User: The target is a DUF1772 domain-containing protein from Xylariales.

Target sequence: MANPSPPPSLRVLQATSIALQTTAAGLSASLSVFLIPRLMESPPSLLAQQFTHAISSAHRLLPLPLVLPGFLHAYLAYQIPRKARVYVLAAFLTFTTLPWTKVAMIPLNREMARRSVLYKQAGVEVDIEAKEDAENAHVLADKWASRNLYRPVIALISGCLGLYAALS

Starting minibinder: MILLKIFLSFFEVFFEEHEKFFKKFVKESKKRAKRGGKKGKRLYRYYVNRLKLYRKLLKIVIKLRKL

Folding the sequences together gives this model.
């Protein structure tokens, strides 16, 4: 017989963490693959508005499945010392999404939000300078979609580490 | 292997969509770059560089997925 199974309460936490990370990977990935490209079909004013609304909604939903598994993996590392190295790595990787979001993505969110207000107020007559800024909105969206890819990749890697630890 | 192929397919979709958009953006921005302005020429160059990048990455992902 290999290793004895952890108590049921720990097995539930293992499963919960894996399910949350798979969900986070899928949800965050869909923003880059499906959402942003569809927004980029829009003119800059509509792009900025819809981007800001969509990201605000995602900001309400995504932190839980992105971050909670990090705490679950850390707890599992403490409770299951034999697997601690795998769970610590998984927790560490999961937590790296926080500084990545703050440094690489939030400035883009703020600039796009600023543009959504600016474009609403500008209205009818747009000079060359505003038109060049409007095309820069698509640059901001492209950068966001590219930088966001870090989050689903990390969630998937960390989830696979958790799965390995649970099955081994 | 199956999980890796799924992830590579994900990246293939991402690179293909962005290649398509930047092909369109290069065409549209070329006219503005001709009218002048440092911003217009810089933006055109950015779109060209992104188009080249996405085409290269798409070719790489397609090769890797076939392995």
């Amino acid at each position: 017989m290999a290793n004895p199974s952890p108590p049921p309460s720990l097995r539930v936490l293992q499963a919960t963490s894996i399910a949350l990370q798979t969900t986070a990977a899928g949800l965050s990935a869909s923003l880059s693959v499906f959402l942003i490209p569809r927004l980029m079909e829009s003119p800059p004013s509509l792009l900025a508005q819809q981007f800001t609304h969509a990201i605000s909604s995602a900001h309400r939903l995504l932190p839980l499945p992105l971050v909670l598994p990090g705490f679950l993996h850390a707890y599992l590392a403490y409770q299951i010392p034999r697997k601690a190295r795998v769970y610590v790595l998984a927790a560490f990787l999961t937590f790296t999404t926080l500084p990545w979001t703050k440094v690489a993505m939030i400035p883009l969110n703020r600039e796009m939000a600023r543009r959504s207000v600016l474009y609403k107020q500008a209205g009818v007559e747009v000079d060359i300078e505003a038109k060049e800024d409007a095309e820069n909105a698509h640059v901001l969206a492209d950068k966001w979609a590219s930088r966001n890819l870090y989050r689903p990749v990390i969630a998937l890697i960390s989830g696979c580490l958790g799965l390995y630890a649970a099955l081994s | 292997m199956i999980l890796l192929k799924i992830f590579l397919s994900f990246f293939e979709v991402f690179f293909e969509e962005h290649e398509k958009f930047f092909k369109k953006f290069v065409k549209e921005s070329k006219k503005r770059a001709k009218r002048g302005g440092k911003k217009g020429k810089r933006l055109y160059r950015y779109y060209v560089n992104r188009l080249k990048l996405y085409r290269k990455l798409l070719k790489i992902v397609i090769k890797l997925r076939k392995l």

Advisor: All structures here are predicted, and the binding outcomes are computed from them rather than measured.

User: In the first round, is changing the binder's glutamate 17 to aspartate an upgrade or a downgrade?

Advisor: Glu17 rests on target Pro37 and forms a salt bridge with Arg38. The prediction is an upgrade, making this the current lead. Asp17 keeps both interactions, perhaps holding its charge more steadily on a shorter side chain.

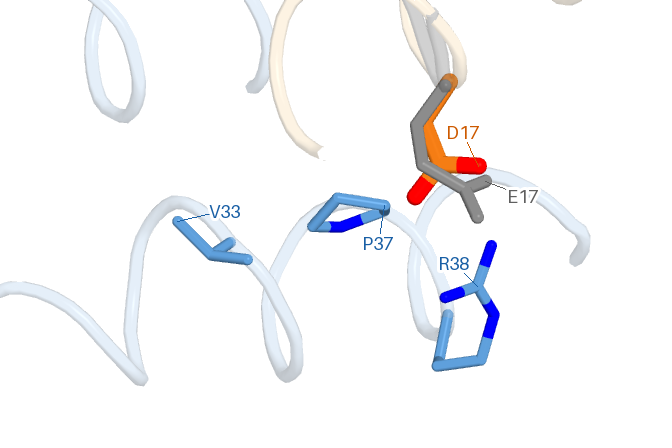
Binder glutamate 17 (gray) to aspartate (orange), with target Val33, Pro37 and Arg38 in blue. Throughout, dashed lines are the polar contacts of just the one model drawn; the text follows the consensus of the predictions, so the two can differ.

User: What happens with leucine 3 to methionine plus leucine 43 to alanine?

Advisor: Leu3 grazes target Leu156 and Cys160, and Leu43 skims target Asp133, Asn136 and Val139. Predicted binding stays level, so the lead stands. Met3 settles against target Leu156 while Ala43 remains marginal, suggesting both positions are peripheral.

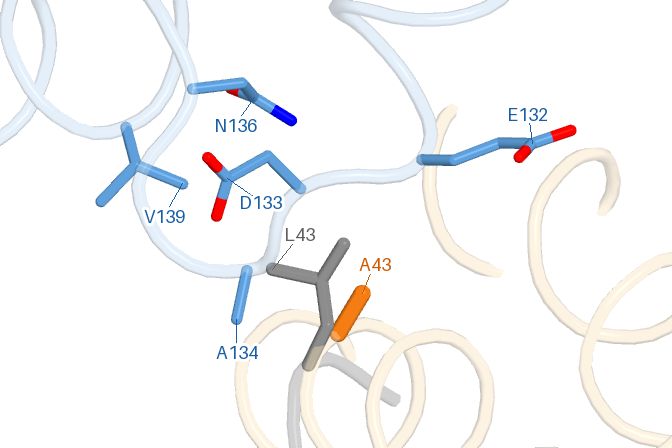
Leucine 43 to alanine, with target Glu132, Ala134 and Asn136.

User: What does valine 13 to phenylalanine do to affinity?

Advisor: Val13 sits against target Val33. The substitution reduces predicted affinity and is dropped. No reliable pose emerges, though the ring may simply be too bulky here.

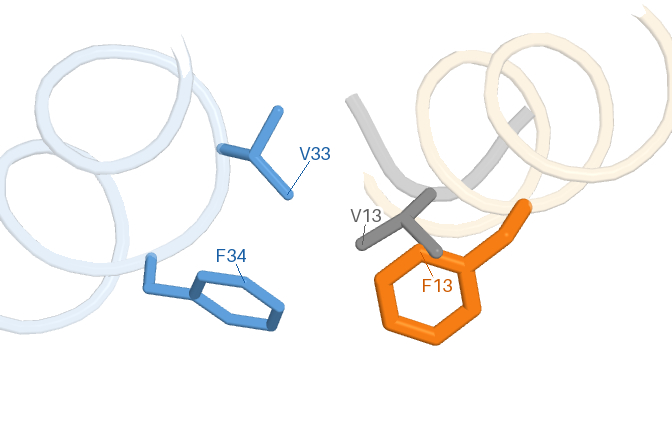
Valine 13 to phenylalanine, with target Val33 and Phe34.

User: What would you expect from phenylalanine 22 to tryptophan with lysine 39 to methionine?

Advisor: Phe22 lies against target Asp142, while Lys39 has no consistent partner. Expect much weaker binding. The variant cannot be placed confidently. Crowding by tryptophan is plausible, but neither substitution can be singled out.

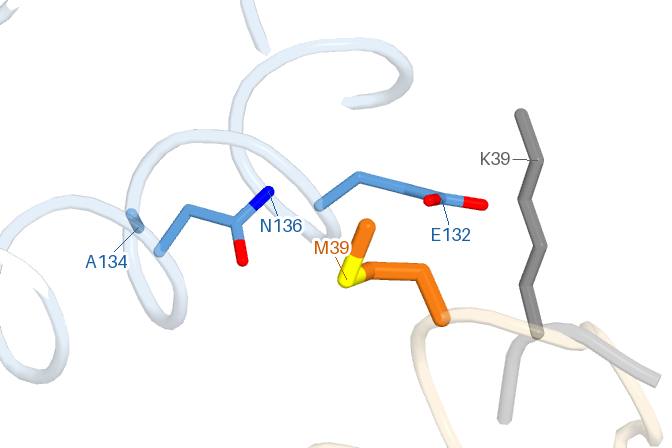
Lysine 39 to methionine, with target Glu132, Ala134 and Asn136.

User: Is binding gained or reduced with phenylalanine 14 to asparagine?

Advisor: Phe14 nestles among target Ser32, Ala145 and Leu149. Predicted binding is reduced. The pose becomes uncertain, probably because a small polar amide cannot fill this largely nonpolar site.

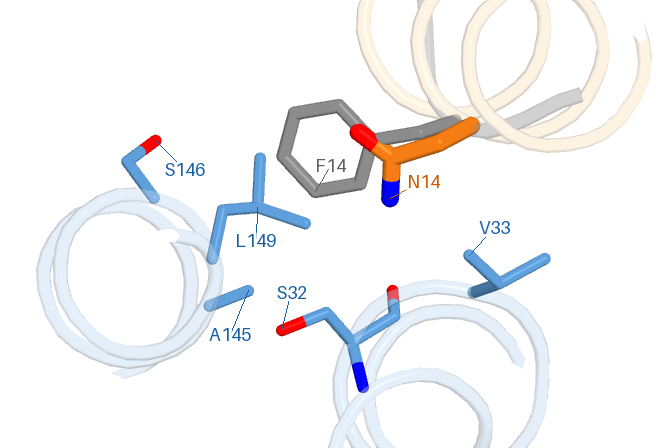
Phenylalanine 14 to asparagine, overlaid on the earlier pose, with target Ser32, Ala145 and Leu149.

User: What does histidine 18 to methionine do to the strength of the complex?

Advisor: His18 only brushes target Ser32, Pro37, Met40, Asp142 and Ala145. The modelled complex strengthens greatly, and this becomes the current lead. Met18 presses against target Pro37 and Met40, while binder Phe10 and Phe14 gain contact with target Val33. A flexible nonpolar chain likely fills this space better than a polar ring.

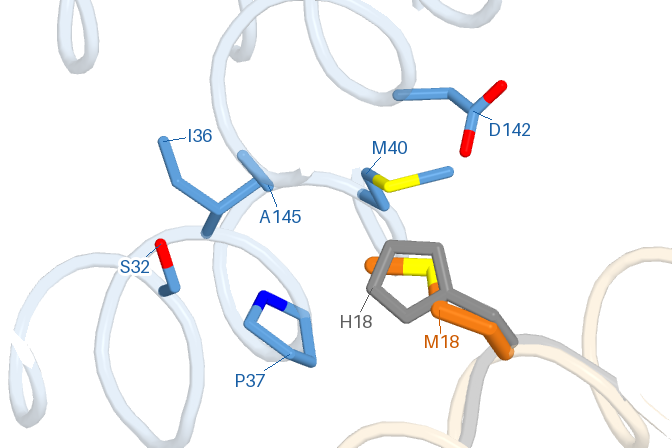
Histidine 18 to methionine, with target Pro37, Met40 and Asp142.

User: Is tyrosine 54 to methionine an upgrade or a downgrade?

Advisor: Tyr54 hydrogen-bonds to target Asp142 and Ser146. A large downgrade is predicted. Met54 makes no lasting contact, presumably because it cannot supply those bonds.

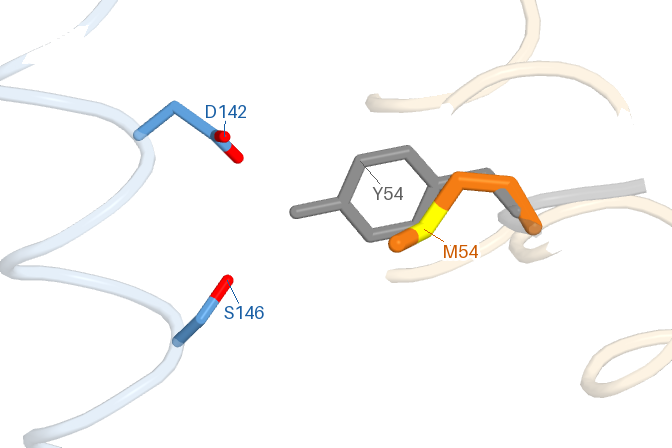
Tyrosine 54 to methionine, with target Asp142 and Ser146.

User: What happens when the binder carries leucine 43 to arginine?

Advisor: Leu43 just reaches target Asn136. Binding is expected to stay level, so leucine remains. Arg43 hydrogen-bonds to the backbone of target Glu132, whose side chain pairs with binder Arg32. Competition from water may cancel the benefit.

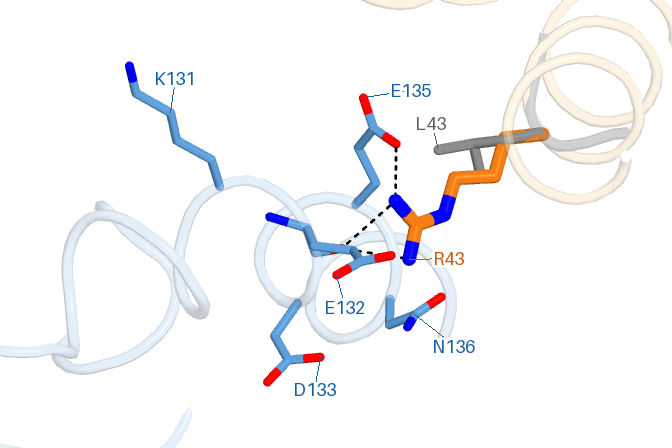
Leucine 43 to arginine, with target Glu132 and Asn136.

User: How does tyrosine 54 to phenylalanine affect affinity?

Advisor: Tyr54 leans on target Asp142 and offers its hydroxyl to both Asp142 and Ser146. Predicted affinity falls sharply. Phe54 hardly meets either residue. Since only the hydroxyl is removed, its hydrogen bonds look essential, which also fits the methionine result.

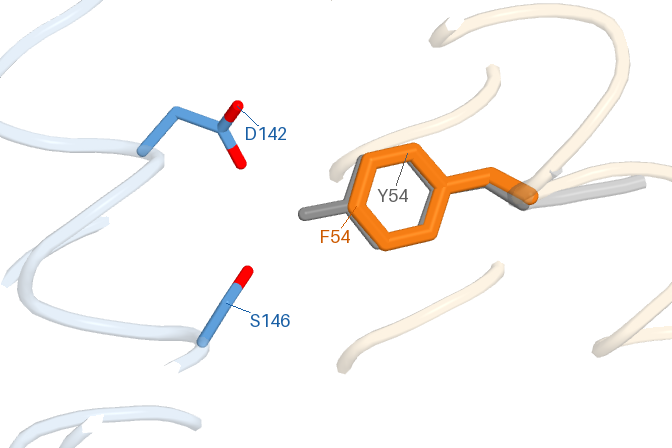
Tyrosine 54 to phenylalanine, with target Asp142 and Ser146.

User: What should I expect from phenylalanine 11 to tyrosine plus arginine 42 to tyrosine?

Advisor: Phe11 covers target Leu149 and Val153, and Arg42 has no regular contact. Expect weaker binding. Tyr11 keeps those partners and Tyr42 reaches target Ala134, but binder Phe10 leaves target Ala29. A hydroxyl may suit the nonpolar patch poorly, though either substitution could be responsible.

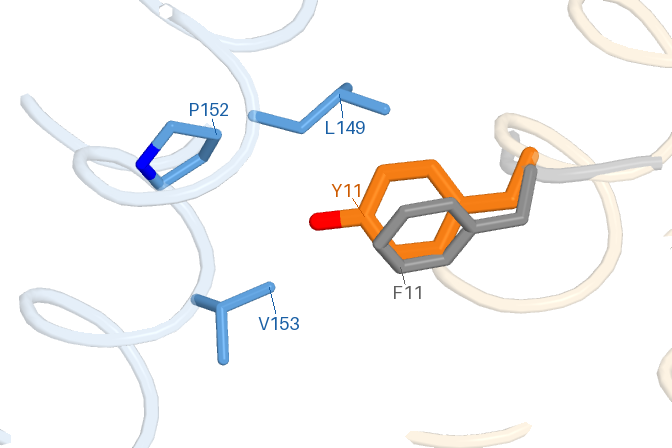
Phenylalanine 11 to tyrosine, with target Leu149, Pro152 and Val153.

User: Is binding gained or reduced with arginine 32 to lysine?

Advisor: In the current lead, Arg32 has no stable hold on the target. Predicted binding is unchanged, and arginine stays. Lys32 is equally unengaged, which probably explains the tolerance.

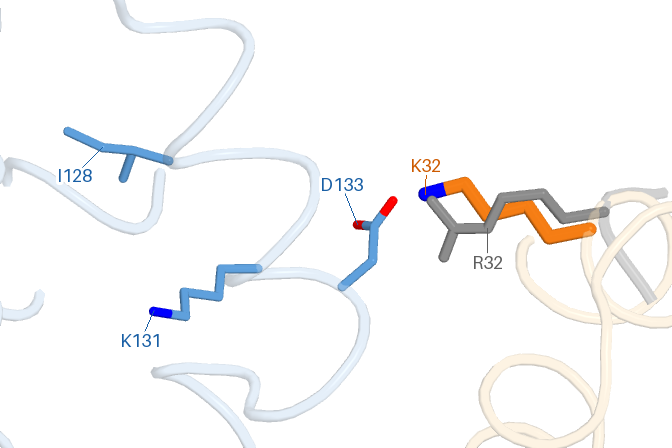
Arginine 32 to lysine, with target Ile128, Lys131 and Asp133.

User: What does tyrosine 46 to aspartate do to the complex?

Advisor: Tyr46 rests on target Val139 and hydrogen-bonds to Asp142. The modelled complex weakens greatly. Asp46 keeps neither interaction, and some packing against target Val33 and Met40 also disappears. Its negative charge may repel target Asp142 as well.

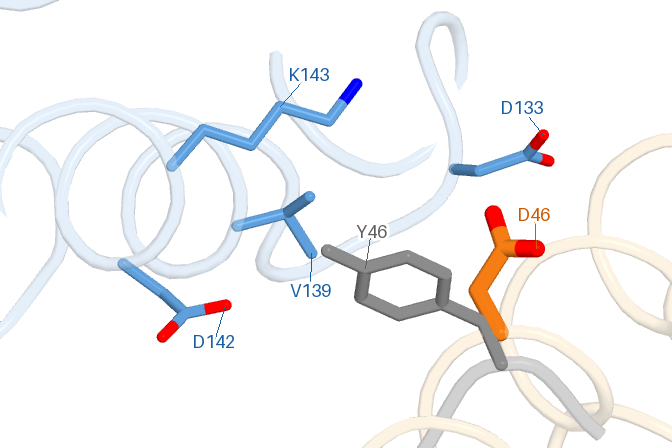
Tyrosine 46 to aspartate, with target Val139, Asp142 and Lys143.

User: Is aspartate 17 to asparagine with arginine 42 to lysine an upgrade or a downgrade?

Advisor: Asp17 touches target Pro37 and pairs with Arg38, while binder Arg42 is essentially free. The prediction is a sideways move, so neither is kept. Asn17 retains target Pro37 without the salt bridge, and Lys42 grazes target Ala134. That bridge appears dispensable.

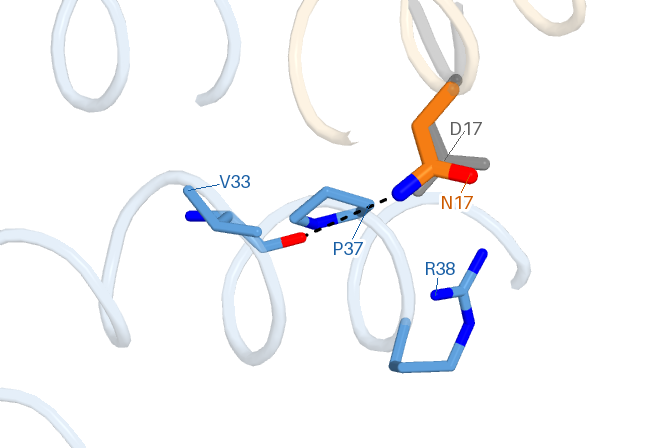
Aspartate 17 to asparagine, with target Pro37 and Arg38.

User: What happens with aspartate 17 to threonine plus phenylalanine 25 to leucine?

Advisor: Asp17 engages target Pro37 and Arg38, and Phe25 spans target Met40 and His138. Predicted binding deteriorates severely. Thr17 keeps only target Pro37, Leu25 disengages, and binder Phe21 loses target Pro37 and Glu41. Because the salt bridge seems dispensable, the missing ring is a suspect, but its effect is not isolated.

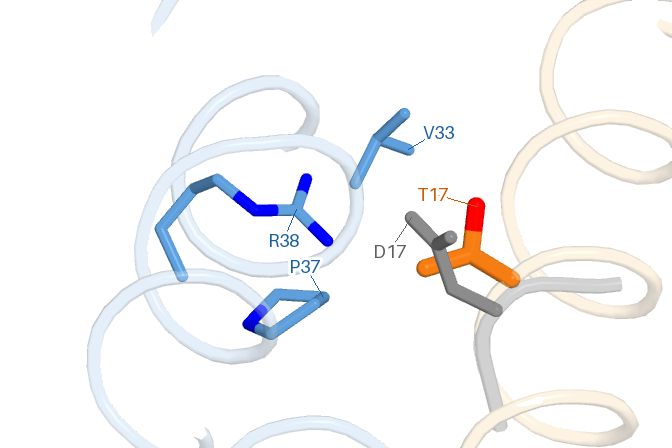
Aspartate 17 to threonine, with target Pro37 and Arg38.

User: What does lysine 39 to aspartate do to affinity?

Advisor: In this lead, Lys39 forms a salt bridge with target Glu132. Computed affinity is about the same, and lysine stays. Asp39 touches that glutamate despite their like charges, suggesting that charge pairing matters little here.

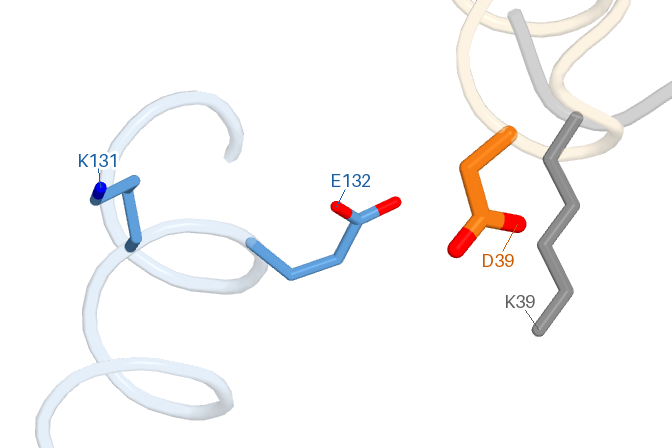
Lysine 39 to aspartate, with target Lys131 and Glu132.

User: What would you expect from phenylalanine 7 to aspartate?

Advisor: Phe7 lies across target Pro152, Val153 and Leu156. Expect far weaker binding. Asp7 finds no steady partner, and binder Leu3 and Phe10 lose contacts too. A carboxylate likely prefers water to this greasy surface.

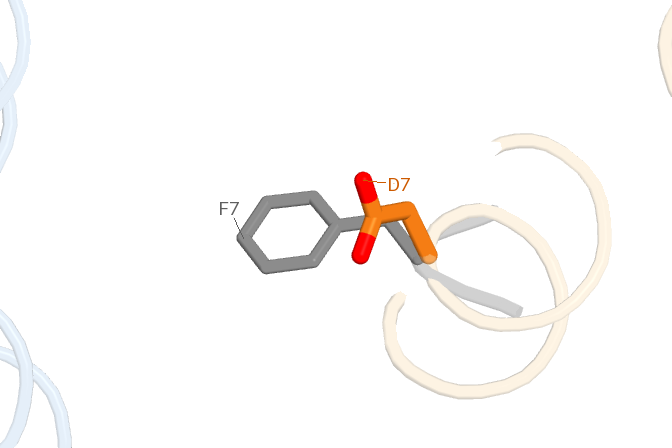
Phenylalanine 7 to aspartate, with the old binder overlaid on the new pose and no target residue near enough to draw.

User: Is binding gained or reduced with phenylalanine 14 to isoleucine?

Advisor: Phe14 now contacts target Ser32, Val33, Ala145 and Leu149. Predicted binding is greatly reduced. Ile14 reaches only target Val33, and the pose shifts. Hydrophobicity alone seems insufficient without a ring's reach.

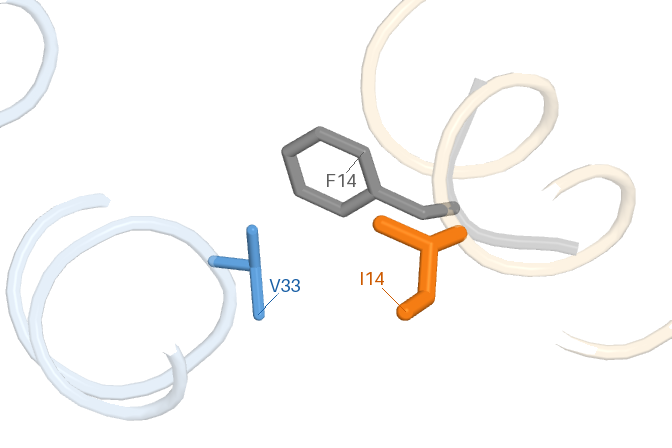
Phenylalanine 14 to isoleucine, with target Val33 and the old binder overlaid on the new pose.

User: What does aspartate 17 to glycine do to the strength of the complex?

Advisor: Asp17 still meets target Pro37 and Arg38. The complex is predicted to weaken greatly. Gly17 holds neither, whereas the tolerated asparagine keeps the proline contact. Losing that packing may matter, and glycine may also loosen the helix.

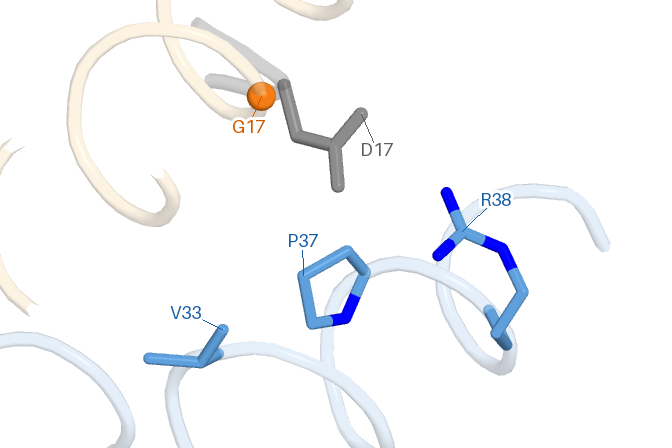
Aspartate 17 to glycine, with target Pro37 and Arg38.

User: Is phenylalanine 10 to alanine with phenylalanine 14 to tyrosine an upgrade or a downgrade?

Advisor: Phe10 touches target Ala29 and Val33, and Phe14 sits among target Ser32, Val33, Ala145 and Leu149. This is a predicted upgrade and becomes the current lead. Tyr14 keeps the ring's contacts and adds a hydrogen bond to the backbone of target Ser146. Ala10 retains target Val33, binder Phe7 gains target Gly26 and Ala29, and binder Leu3 moves from target Leu156 to Thr22. The new bond, the space freed by alanine, or both may help.

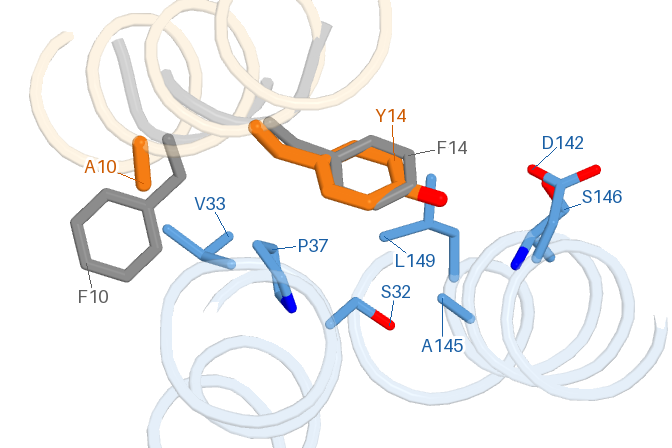
Phenylalanine 10 to alanine and phenylalanine 14 to tyrosine, with target Ser32, Val33, Ser146 and Leu149.

User: Which design is best overall?

Advisor: The one combining glutamate 17 to aspartate, histidine 18 to methionine, phenylalanine 10 to alanine and phenylalanine 14 to tyrosine. It is predicted to bind far better than the start, with a confidently modelled interface.

Final sequence: MILLKIFLSAFEVYFEDMEKFFKKFVKESKKRAKRGGKKGKRLYRYYVNRLKLYRKLLKIVIKLRKL

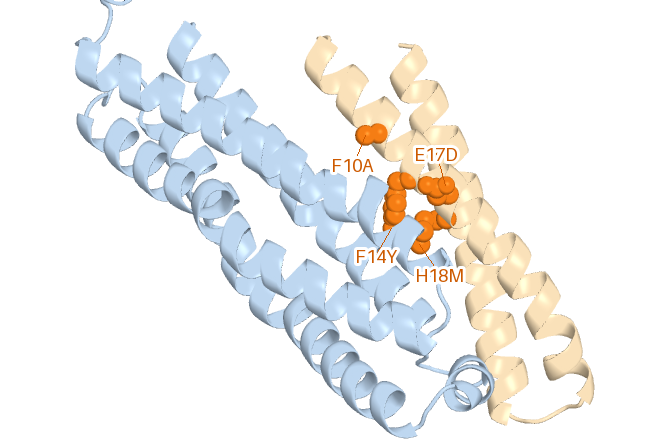
The final complex, with the target pale blue, the binder pale orange and the substituted side chains as orange spheres.

User: What does this target want from a binder?

Advisor: The predictions favor a largely nonpolar face on the binder's first helix, with rings at 7, 11, 21, 22 and 25 and methionine at 18 against target Met40. Position 14 favors an aromatic ring, with tyrosine doing best when paired with alanine at 10. Position 17 suits aspartate, or apparently asparagine, against target Pro37. On the second helix, they favor Tyr46, Arg50 and Tyr54 in a polar network around target Asp142 and Ser146, although Arg50 itself is never varied.

They disfavor aspartate at 7 or 46, a bulky ring at 13, glycine at 17, and losing the ring at 14 or the hydroxyl at 54. The changes tried at binder positions 32, 39 and 43 bring no predicted gain.